Designing a nanobody against a Leucothrix DUF465 protein

The target is a DUF465 domain-containing protein from Leucothrix: MKLKKLIETADTLFNTEESDRNKRKKNIKKVLKKLRKQQSKLTESLSDNEIDSESRETIEKKLALTKMHRQNGVDILKEMKAESAESSAEESK

The starting nanobody, numbered sequentially rather than by an antibody scheme: QVQLVESGGGLVQVGGSLRLSCVVSGSVSRLYYIGWYRQAPGKRREMVADILGEGKITYAGSVKGRFTISRDNAKKTSYLQMNNVKPEDTGVYYCRLIYSDDYWGQGTQVTVSS

Modelled complex:
């Protein structure tokens, strides 16, 4: 998946509600896996000593953006897990 | 489909103030990265200020304390408040959005006169 499409998918998925909670969780995990791959690819690009300073700066900004989207997705999953734990605790009494 | 339009440039006296605006149009939920860059004649384009994520702001050393960047996600707009301007602030100012792609505005000219 190209970085452009991946970022568009992440932005849409993280900022819109999905009524099917399991589907949303599955889609977030899938996007996070792809974001981790893109982060590794961008990090590897920065180890190339031959890139010019403008290209390096652009890659650094894209890496920061990728890390931010990863953290947003992780935070959503944490919230969903906490909500699920609350529901389970209520039922188990 | 994503477009950036700068406005607010013009002539300003040394020591004066100017406010630039950048309006983002298109299918963008939030301005996760918005930045202001400038290019003086014969020089490379340089970062002036940016905002990343929930509000991490970075300023170039040459403008720190004089310029203020802000963002209004509801209006999809970024502002650059330029105070105490100097002759070396003269140049074309561009806004930059990193979202699905790397987007640049057309630029707005700022000229600091003595």
């Amino acid at each position: 998946m190209k970085l452009k499409k991946l970022i568009e998918t992440a932005d849409t998925l993280f900022n819109t509600e999905e009524s099917d909670r399991n589907k949303r969780k599955k889609n977030i995990k899938k996007v996070l896996k792809k974001l981790r791959k893109q982060q590794s690819k961008l990090t590897e690009s920065l180890s190339d000593n031959e890139i010019d300073s403008e290209s390096r700066e652009t890659i650094e900004k894209k890496l920061a953006l990728t890390k931010m989207h990863r953290q947003n997705g992780v935070d959503i999953l944490k919230e969903m897990k906490a909500e699920s734990a609350e529901s389970s605790a209520e039922e188990s009494k | 489909q994503v477009q950036l339009v700068e406005s607010g440039g013009g002539l300003v006296q040394v020591g004066g103030s100017l406010r630039l605006s950048c309006v983002v149009s298109g299918s963008v939920s939030r301005l996760y990265y918005i930045g202001w860059y400038r290019q003086a004649p014969g020089k490379r384009r340089e970062m002036v200020a940016d905002i990343l994520g929930e509000g991490k702001i970075t300023y170039a050393g040459s403008v720190k304390g004089r310029f203020t960047i802000s963002r209004d996600n509801a209006k999809k707009t970024s502002y650059l408040q330029m105070n105490n301007v100097k002759p070396e602030d003269t140049g074309v100012y561009y806004c930059r959005l990193i979202y699905s792609d790397d987007y640049w505005g057309q630029g707005t000219q700022v000229t600091v006169s003595s």

All structures and binding outcomes described here are computed predictions, not measurements.

What happens with Arg30→Ser, Leu52→Phe and Asp101→Asn, one change in each of the binder's CDR loops?

Result: The combination is predicted to impair binding. In the starting design, binder Leu52 rests against target Ala64 and Leu65, a natural hydrophobic pairing, while binder Arg30 and Asp101 only graze the target. The variant has no reliable modelled pose, so no single change can be blamed.

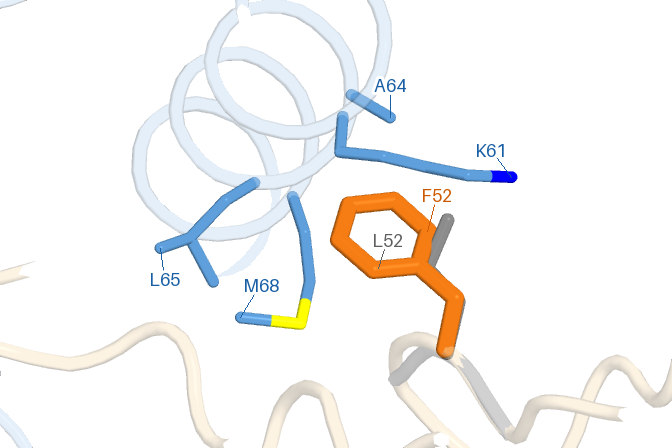
Leu52→Phe is overlaid on the earlier pose near target Lys61, Ala64, Leu65 and Met68, with the old side chain gray, the new one orange and target residues blue. The close-ups each come from a single predicted structure, whose polar contacts are dashed; the text goes by what most predictions agree on, which may be fewer bonds.

What does Ser29→Lys do in the binder's CDR1?

Result: It is predicted to be harmless, but brings no gain and is not kept. Serine hydrogen-bonds to target Asp11 through both backbone and side chain. Lysine keeps the backbone bond and lies against target Asp11 and Asn15, without forming a salt bridge. The serine hydroxyl appears to be replaceable.

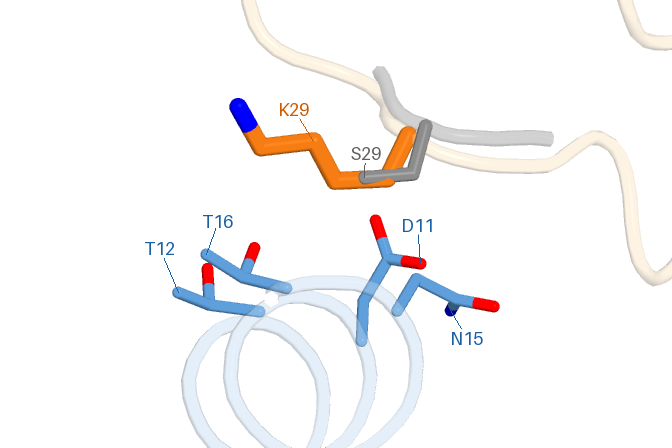
Ser29→Lys is shown beside target Asp11, Thr12, Asn15 and Thr16.

How does the binder respond to Tyr33→His, also in CDR1?

Result: This change is predicted to be harmful. Tyrosine leans on target Lys61, whose long hydrocarbon stem makes a good partner for an aromatic ring. The smaller, more polar histidine may cover that stem less well, though the variant's pose is too uncertain to tell.

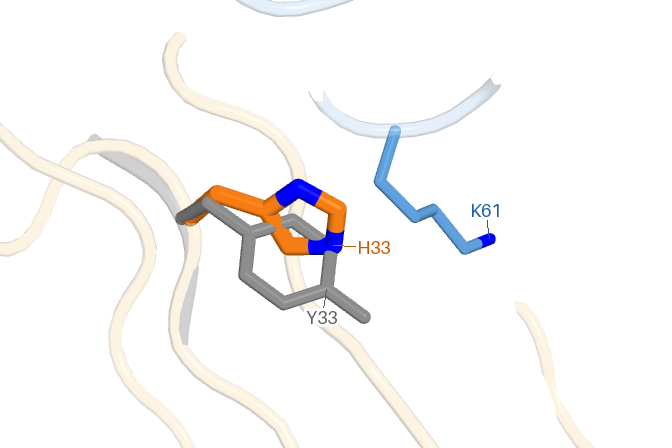
Tyr33→His is overlaid on the earlier pose next to target Lys61.

What about Tyr99→Asn in the binder's CDR3?

Result: The change is predicted to impair binding. Tyrosine lies across target Glu8 and Asp11 and hydrogen-bonds to the latter. The variant cannot be placed reliably, but a plausible reading is that asparagine lacks the reach and broad surface to do both jobs.

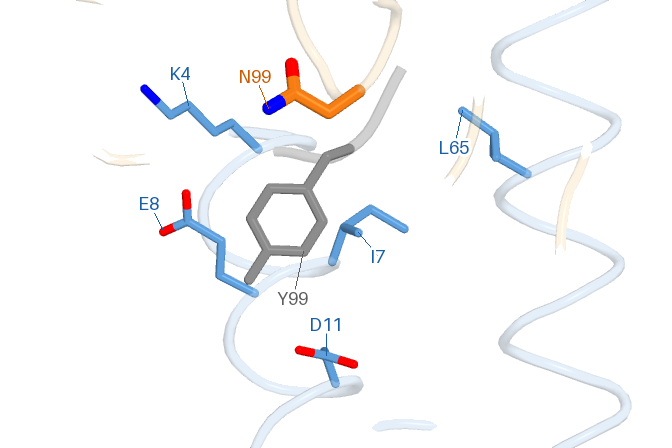
Tyr99→Asn appears with target Lys4, Ile7, Glu8, Asp11 and Leu65.

What comes of pairing Arg30→Ser in CDR1 with Glu54→Lys in CDR2?

Result: Together they are predicted to be harmful. Binder Arg30 only brushes target Asp11 and Asn15, and binder Glu54 has no lasting contact. One change removes a charge and the other reverses one, but with no dependable pose for the variant, these sparse contacts do not explain the loss.

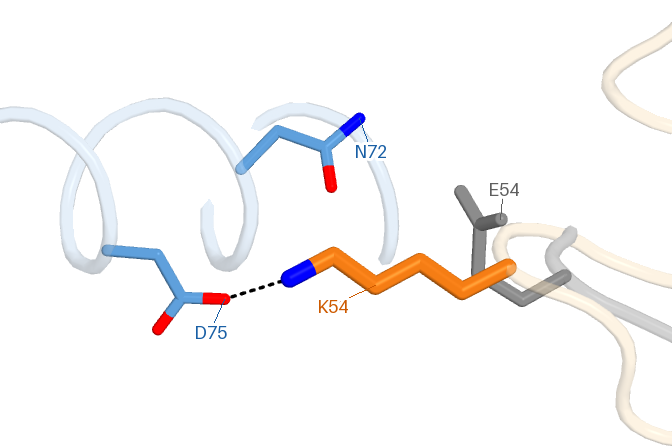
The binder's Glu54→Lys is shown with target Asn72 and Asp75.

How do Leu52→Phe and Lys56→Leu fare together in the binder's CDR2?

Result: Predicted binding is about unchanged, and the starting sequence remains the best design so far. Phenylalanine meets target Ala64 and Leu65 as leucine does, suggesting that this patch accepts either hydrophobic side chain. Binder position 56 stays out of contact. Elsewhere, gains such as a salt bridge from binder Asp101 to target Lys62 come with the loss of binder Ser100's hydrogen bond to target Glu8.

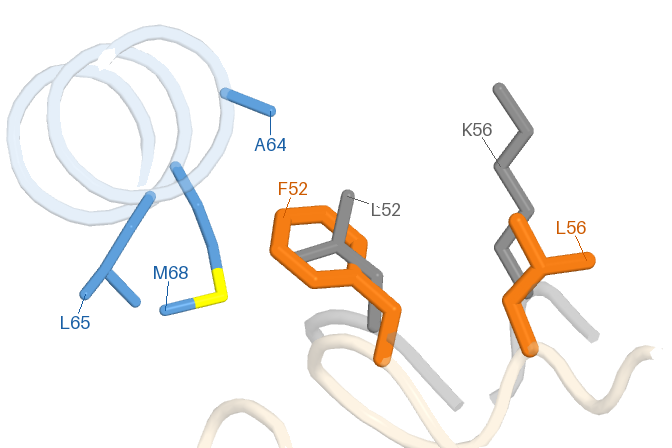
Leu52→Phe and Lys56→Leu are drawn with target Ala64, Leu65 and Met68.

What follows from Val28→Leu, Gly53→Ala and Tyr99→Gln, spread across the binder's three loops?

Result: This set is predicted to impair binding severely, and it yields no trustworthy pose. Beforehand, binder Val28 just reaches target Asp11 and binder Gly53 skims target Met68. Tyr99 has the most contact to lose, and the outcome echoes its earlier replacement by an amide, although the other changes may contribute.

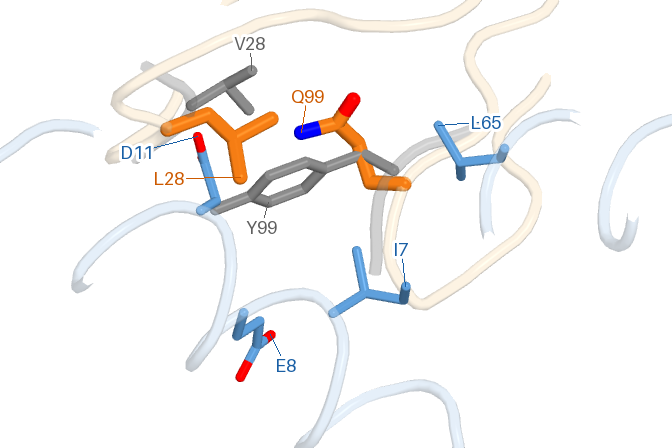
Tyr99→Gln and Val28→Leu are overlaid on the earlier pose near target Ile7, Glu8, Asp11 and Leu65.

What is the effect of Ser100→Trp in the binder's CDR3?

Result: Tryptophan here is predicted to be harmful. Serine nestles against target Lys4 and Glu8 and hydrogen-bonds to Glu8. A bulky ring removes the hydroxyl and may crowd the target helix, though there is no clear pose to confirm it.

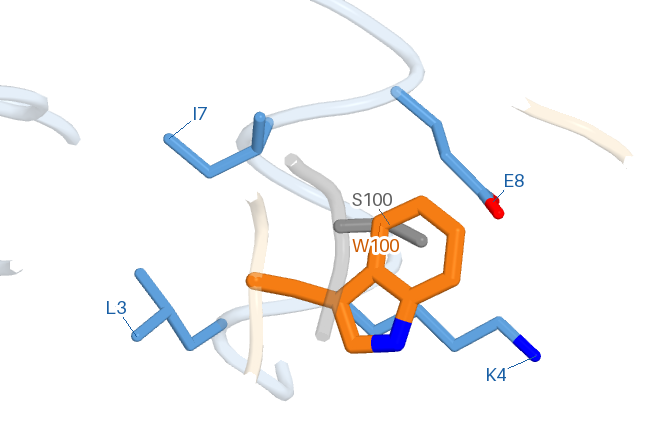
Ser100→Trp is shown among target Leu3, Lys4, Ile7 and Glu8.

What if the binder takes Arg30→Ala in CDR1 and Lys56→Leu in CDR2?

Result: The pair is predicted to improve binding, and both changes enter the best design so far. Alanine gives up arginine's faint contact with target Asp11 and Asn15, and Leu56, like the lysine before it, has no steady partner. Binder Ser100 gains contact with target Ile7. Each change removes a positive charge, but the contacts say little about why the pair helps or which change matters.

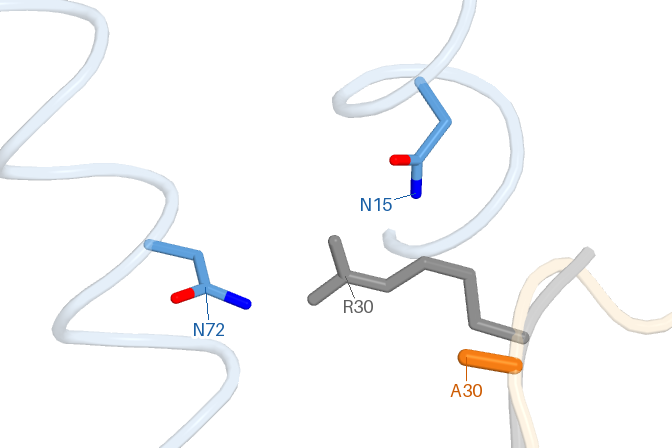
Arg30→Ala appears with target Asn15 and Asn72.

On this background, what does Tyr33→Trp do in CDR1?

Result: It is predicted to impair binding. Binder Tyr33 now sits against target Lys61 and Leu65, while the tryptophan variant has no well-defined pose. Either ring could in principle suit that surface, so the contacts leave the cause open.

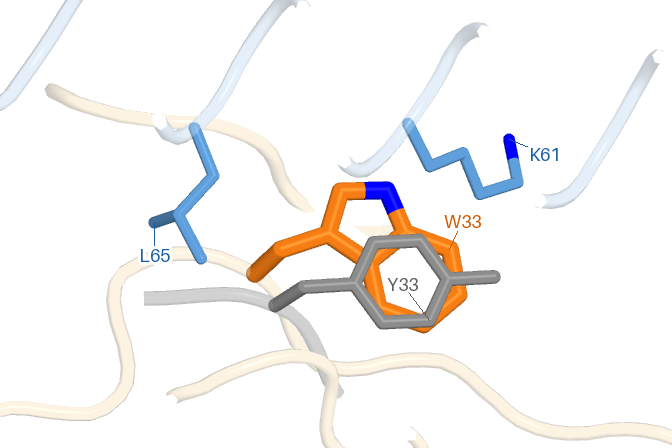
Tyr33→Trp is drawn beside target Lys61 and Leu65.

How does a variant with Ala30→Ser, Leu52→Phe and Asp101→Ser compare?

Result: These binder changes are predicted to be very harmful. Before them, Ala30 makes no lasting contact, Leu52 covers target Ala64 and Leu65, and Asp101 lightly touches target Lys4. Afterward, the binder cannot be positioned with confidence. Phe52 is tolerated in an earlier variant, which casts some suspicion on the serines without isolating either.

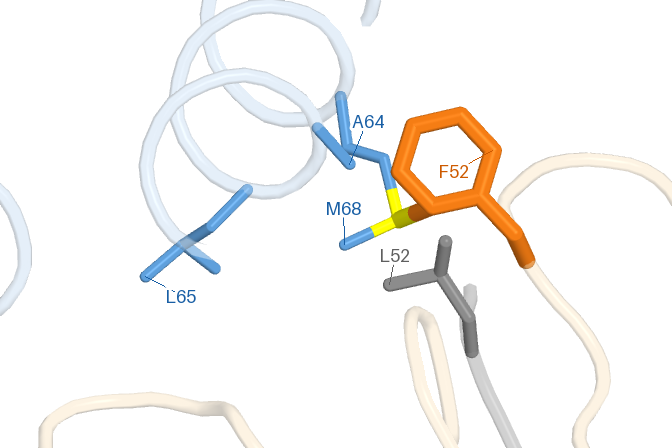
Leu52→Phe is shown with target Ala64, Leu65 and Met68.

What happens when CDR1 takes Val28→Ile, Ser29→Gly and Tyr33→Trp at once?

Result: The trio is predicted to improve binding greatly, and all three changes are carried forward. Binder Trp33 lies against target Lys61 and Ala64 and hydrogen-bonds to the Lys61 backbone, a role suited to its broad ring and NH group. Binder Ile28 has no steady contact, and Gly29 gives up serine's hydrogen bonds to target Asp11.

The rest of the loop trades partners. The backbones of binder Ala30 and Leu31 now bond to target Asp11, and Leu31 meets target Leu65, while binder Tyr32 lets go of target Asp11, Met68 and His69. Since tryptophan alone is predicted to be harmful, its neighbors evidently matter. Perhaps flexible glycine lets the loop settle into a shape that accommodates the larger ring.

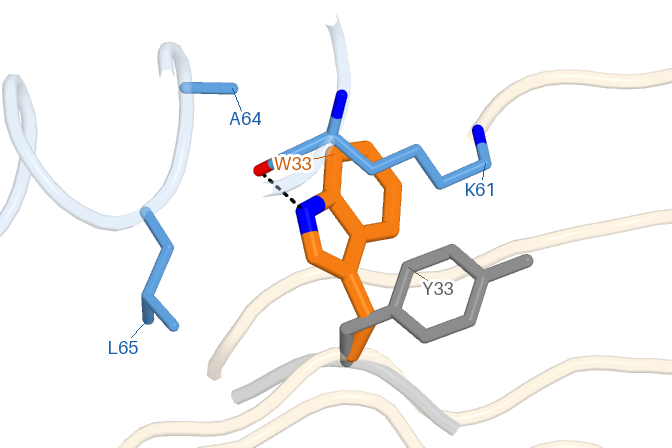
Tyr33→Trp appears alongside target Lys61, Ala64 and Leu65.

What does Tyr32→His do in this same binder loop?

Result: It is predicted to impair binding sharply. Tyrosine here only grazes target Leu65, whereas histidine hydrogen-bonds to target Asp11 and touches target Met68. However, binder Ala30 and Leu31 lose their backbone bonds to Asp11, and binder Tyr99 loses contact with target Glu8. Histidine may compete for Asp11, gaining contacts of its own at the loop's expense.

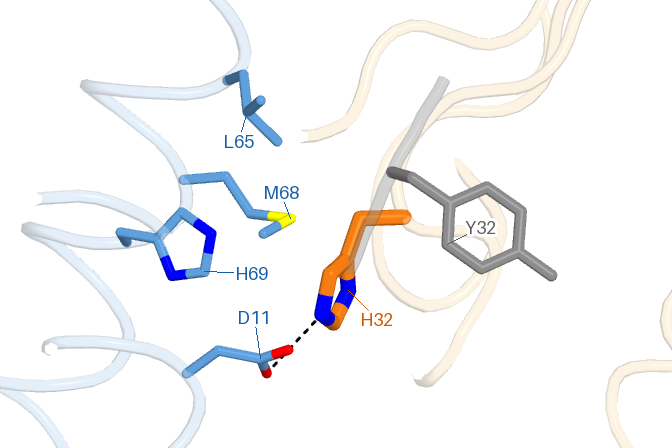
Tyr32→His is drawn with target Asp11, Leu65, Met68 and His69.

And what of the binder changes Tyr32→Ser, Asp50→His and Asp101→Asn?

Result: The combination is predicted to be strongly harmful, and its pose is unresolved. In the best design so far, Asp50 in CDR2 forms a salt bridge with target Lys61, despite lying near the like-charged target Glu57, and Asp101 in CDR3 pairs with target Lys4. Removing both negative charges probably costs these bridges, though replacing binder Tyr32 could also matter.

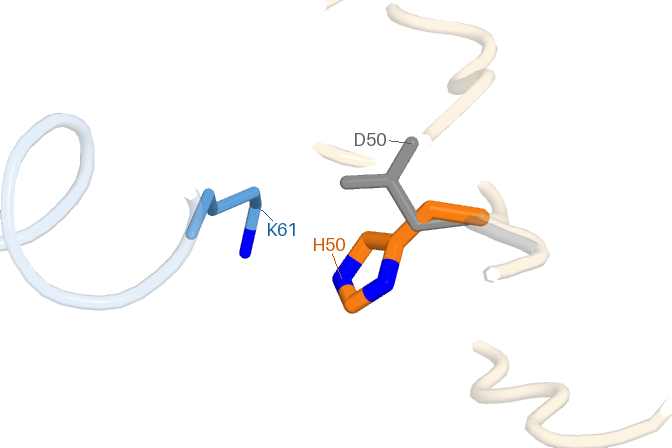
Asp50→His is shown next to target Lys61.

How does Ala30→Arg, a return to the starting residue, play out in CDR1?

Result: The change is predicted to be helpful and joins the best design so far. Arginine keeps the backbone hydrogen bond to target Asp11, and its long side chain adds contact with target Asn15. That reach may be more useful in the rearranged loop than at the start, when arginine hardly met the target.

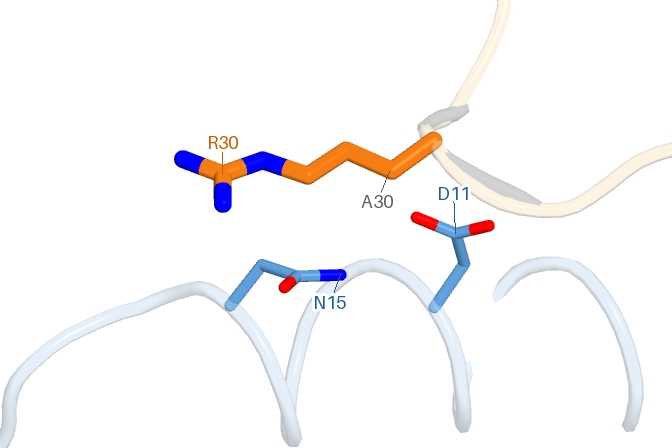
Ala30→Arg appears beside target Asp11 and Asn15.

What does Arg30→Ser do on its own at that binder position?

Result: Serine is predicted to impair binding, so arginine stays. Position 30 loses its hold on target Asp11 and Asn15, and binder Leu31 loses its backbone bond to Asp11, although binder Tyr99 gains a hydrogen bond there. Alanine supports the backbone bonds, so shortness alone is an unlikely explanation. Serine may favor a different loop shape.

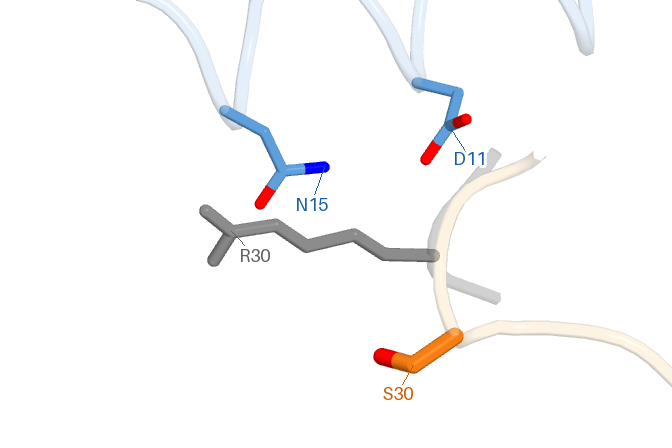
Arg30→Ser is drawn beside target Asp11 and Asn15.

The best design overall carries Val28→Ile, Ser29→Gly, Tyr33→Trp and Lys56→Leu, with Arg30 restored. Its interface is modelled with confidence, and it is predicted to bind far better than the start.

Its sequence is: QVQLVESGGGLVQVGGSLRLSCVVSGSIGRLYWIGWYRQAPGKRREMVADILGEGLITYAGSVKGRFTISRDNAKKTSYLQMNNVKPEDTGVYYCRLIYSDDYWGQGTQVTVSS

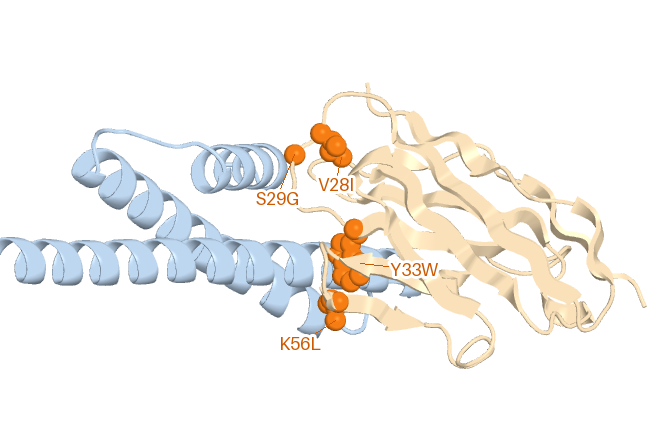
The whole final complex shows the target in pale blue and the binder in pale orange, with side chains that differ from the start as orange spheres.

The predictions favor a binder whose CDR1 offers backbone hydrogen bonds to target Asp11 from positions 30 and 31. In that arrangement, binder Arg30 reaches target Asn15, and hydrophobic Leu31 covers target Leu65, Met68 and His69. Binder position 33 suits a large aromatic ring against target Lys61, with tryptophan favored only in the company of Ile28 and Gly29. Position 52 suits a hydrophobic side chain on target Ala64 and Leu65.

Around these contacts, the favored design matches the target's charges: binder Asp50 with target Lys61, binder Asp101 with target Lys4, and binder Arg96 with target Glu57. Binder Tyr37 also bonds to that glutamate, and binder Ile98 rests on target Lys61, though positions 37, 96 and 98 are never varied. Near target Glu8, CDR3 does best with aromatic Tyr99 and small, polar Ser100.

The predictions argue against serine at binder position 30, histidine at 32 or 33, an amide at 99 and tryptophan at 100. They also disfavor removing the aspartates at 50 and 101, though that evidence comes only from combined changes. Above all, they favor judging CDR1 as a unit, because a side chain's value there depends on the loop around it.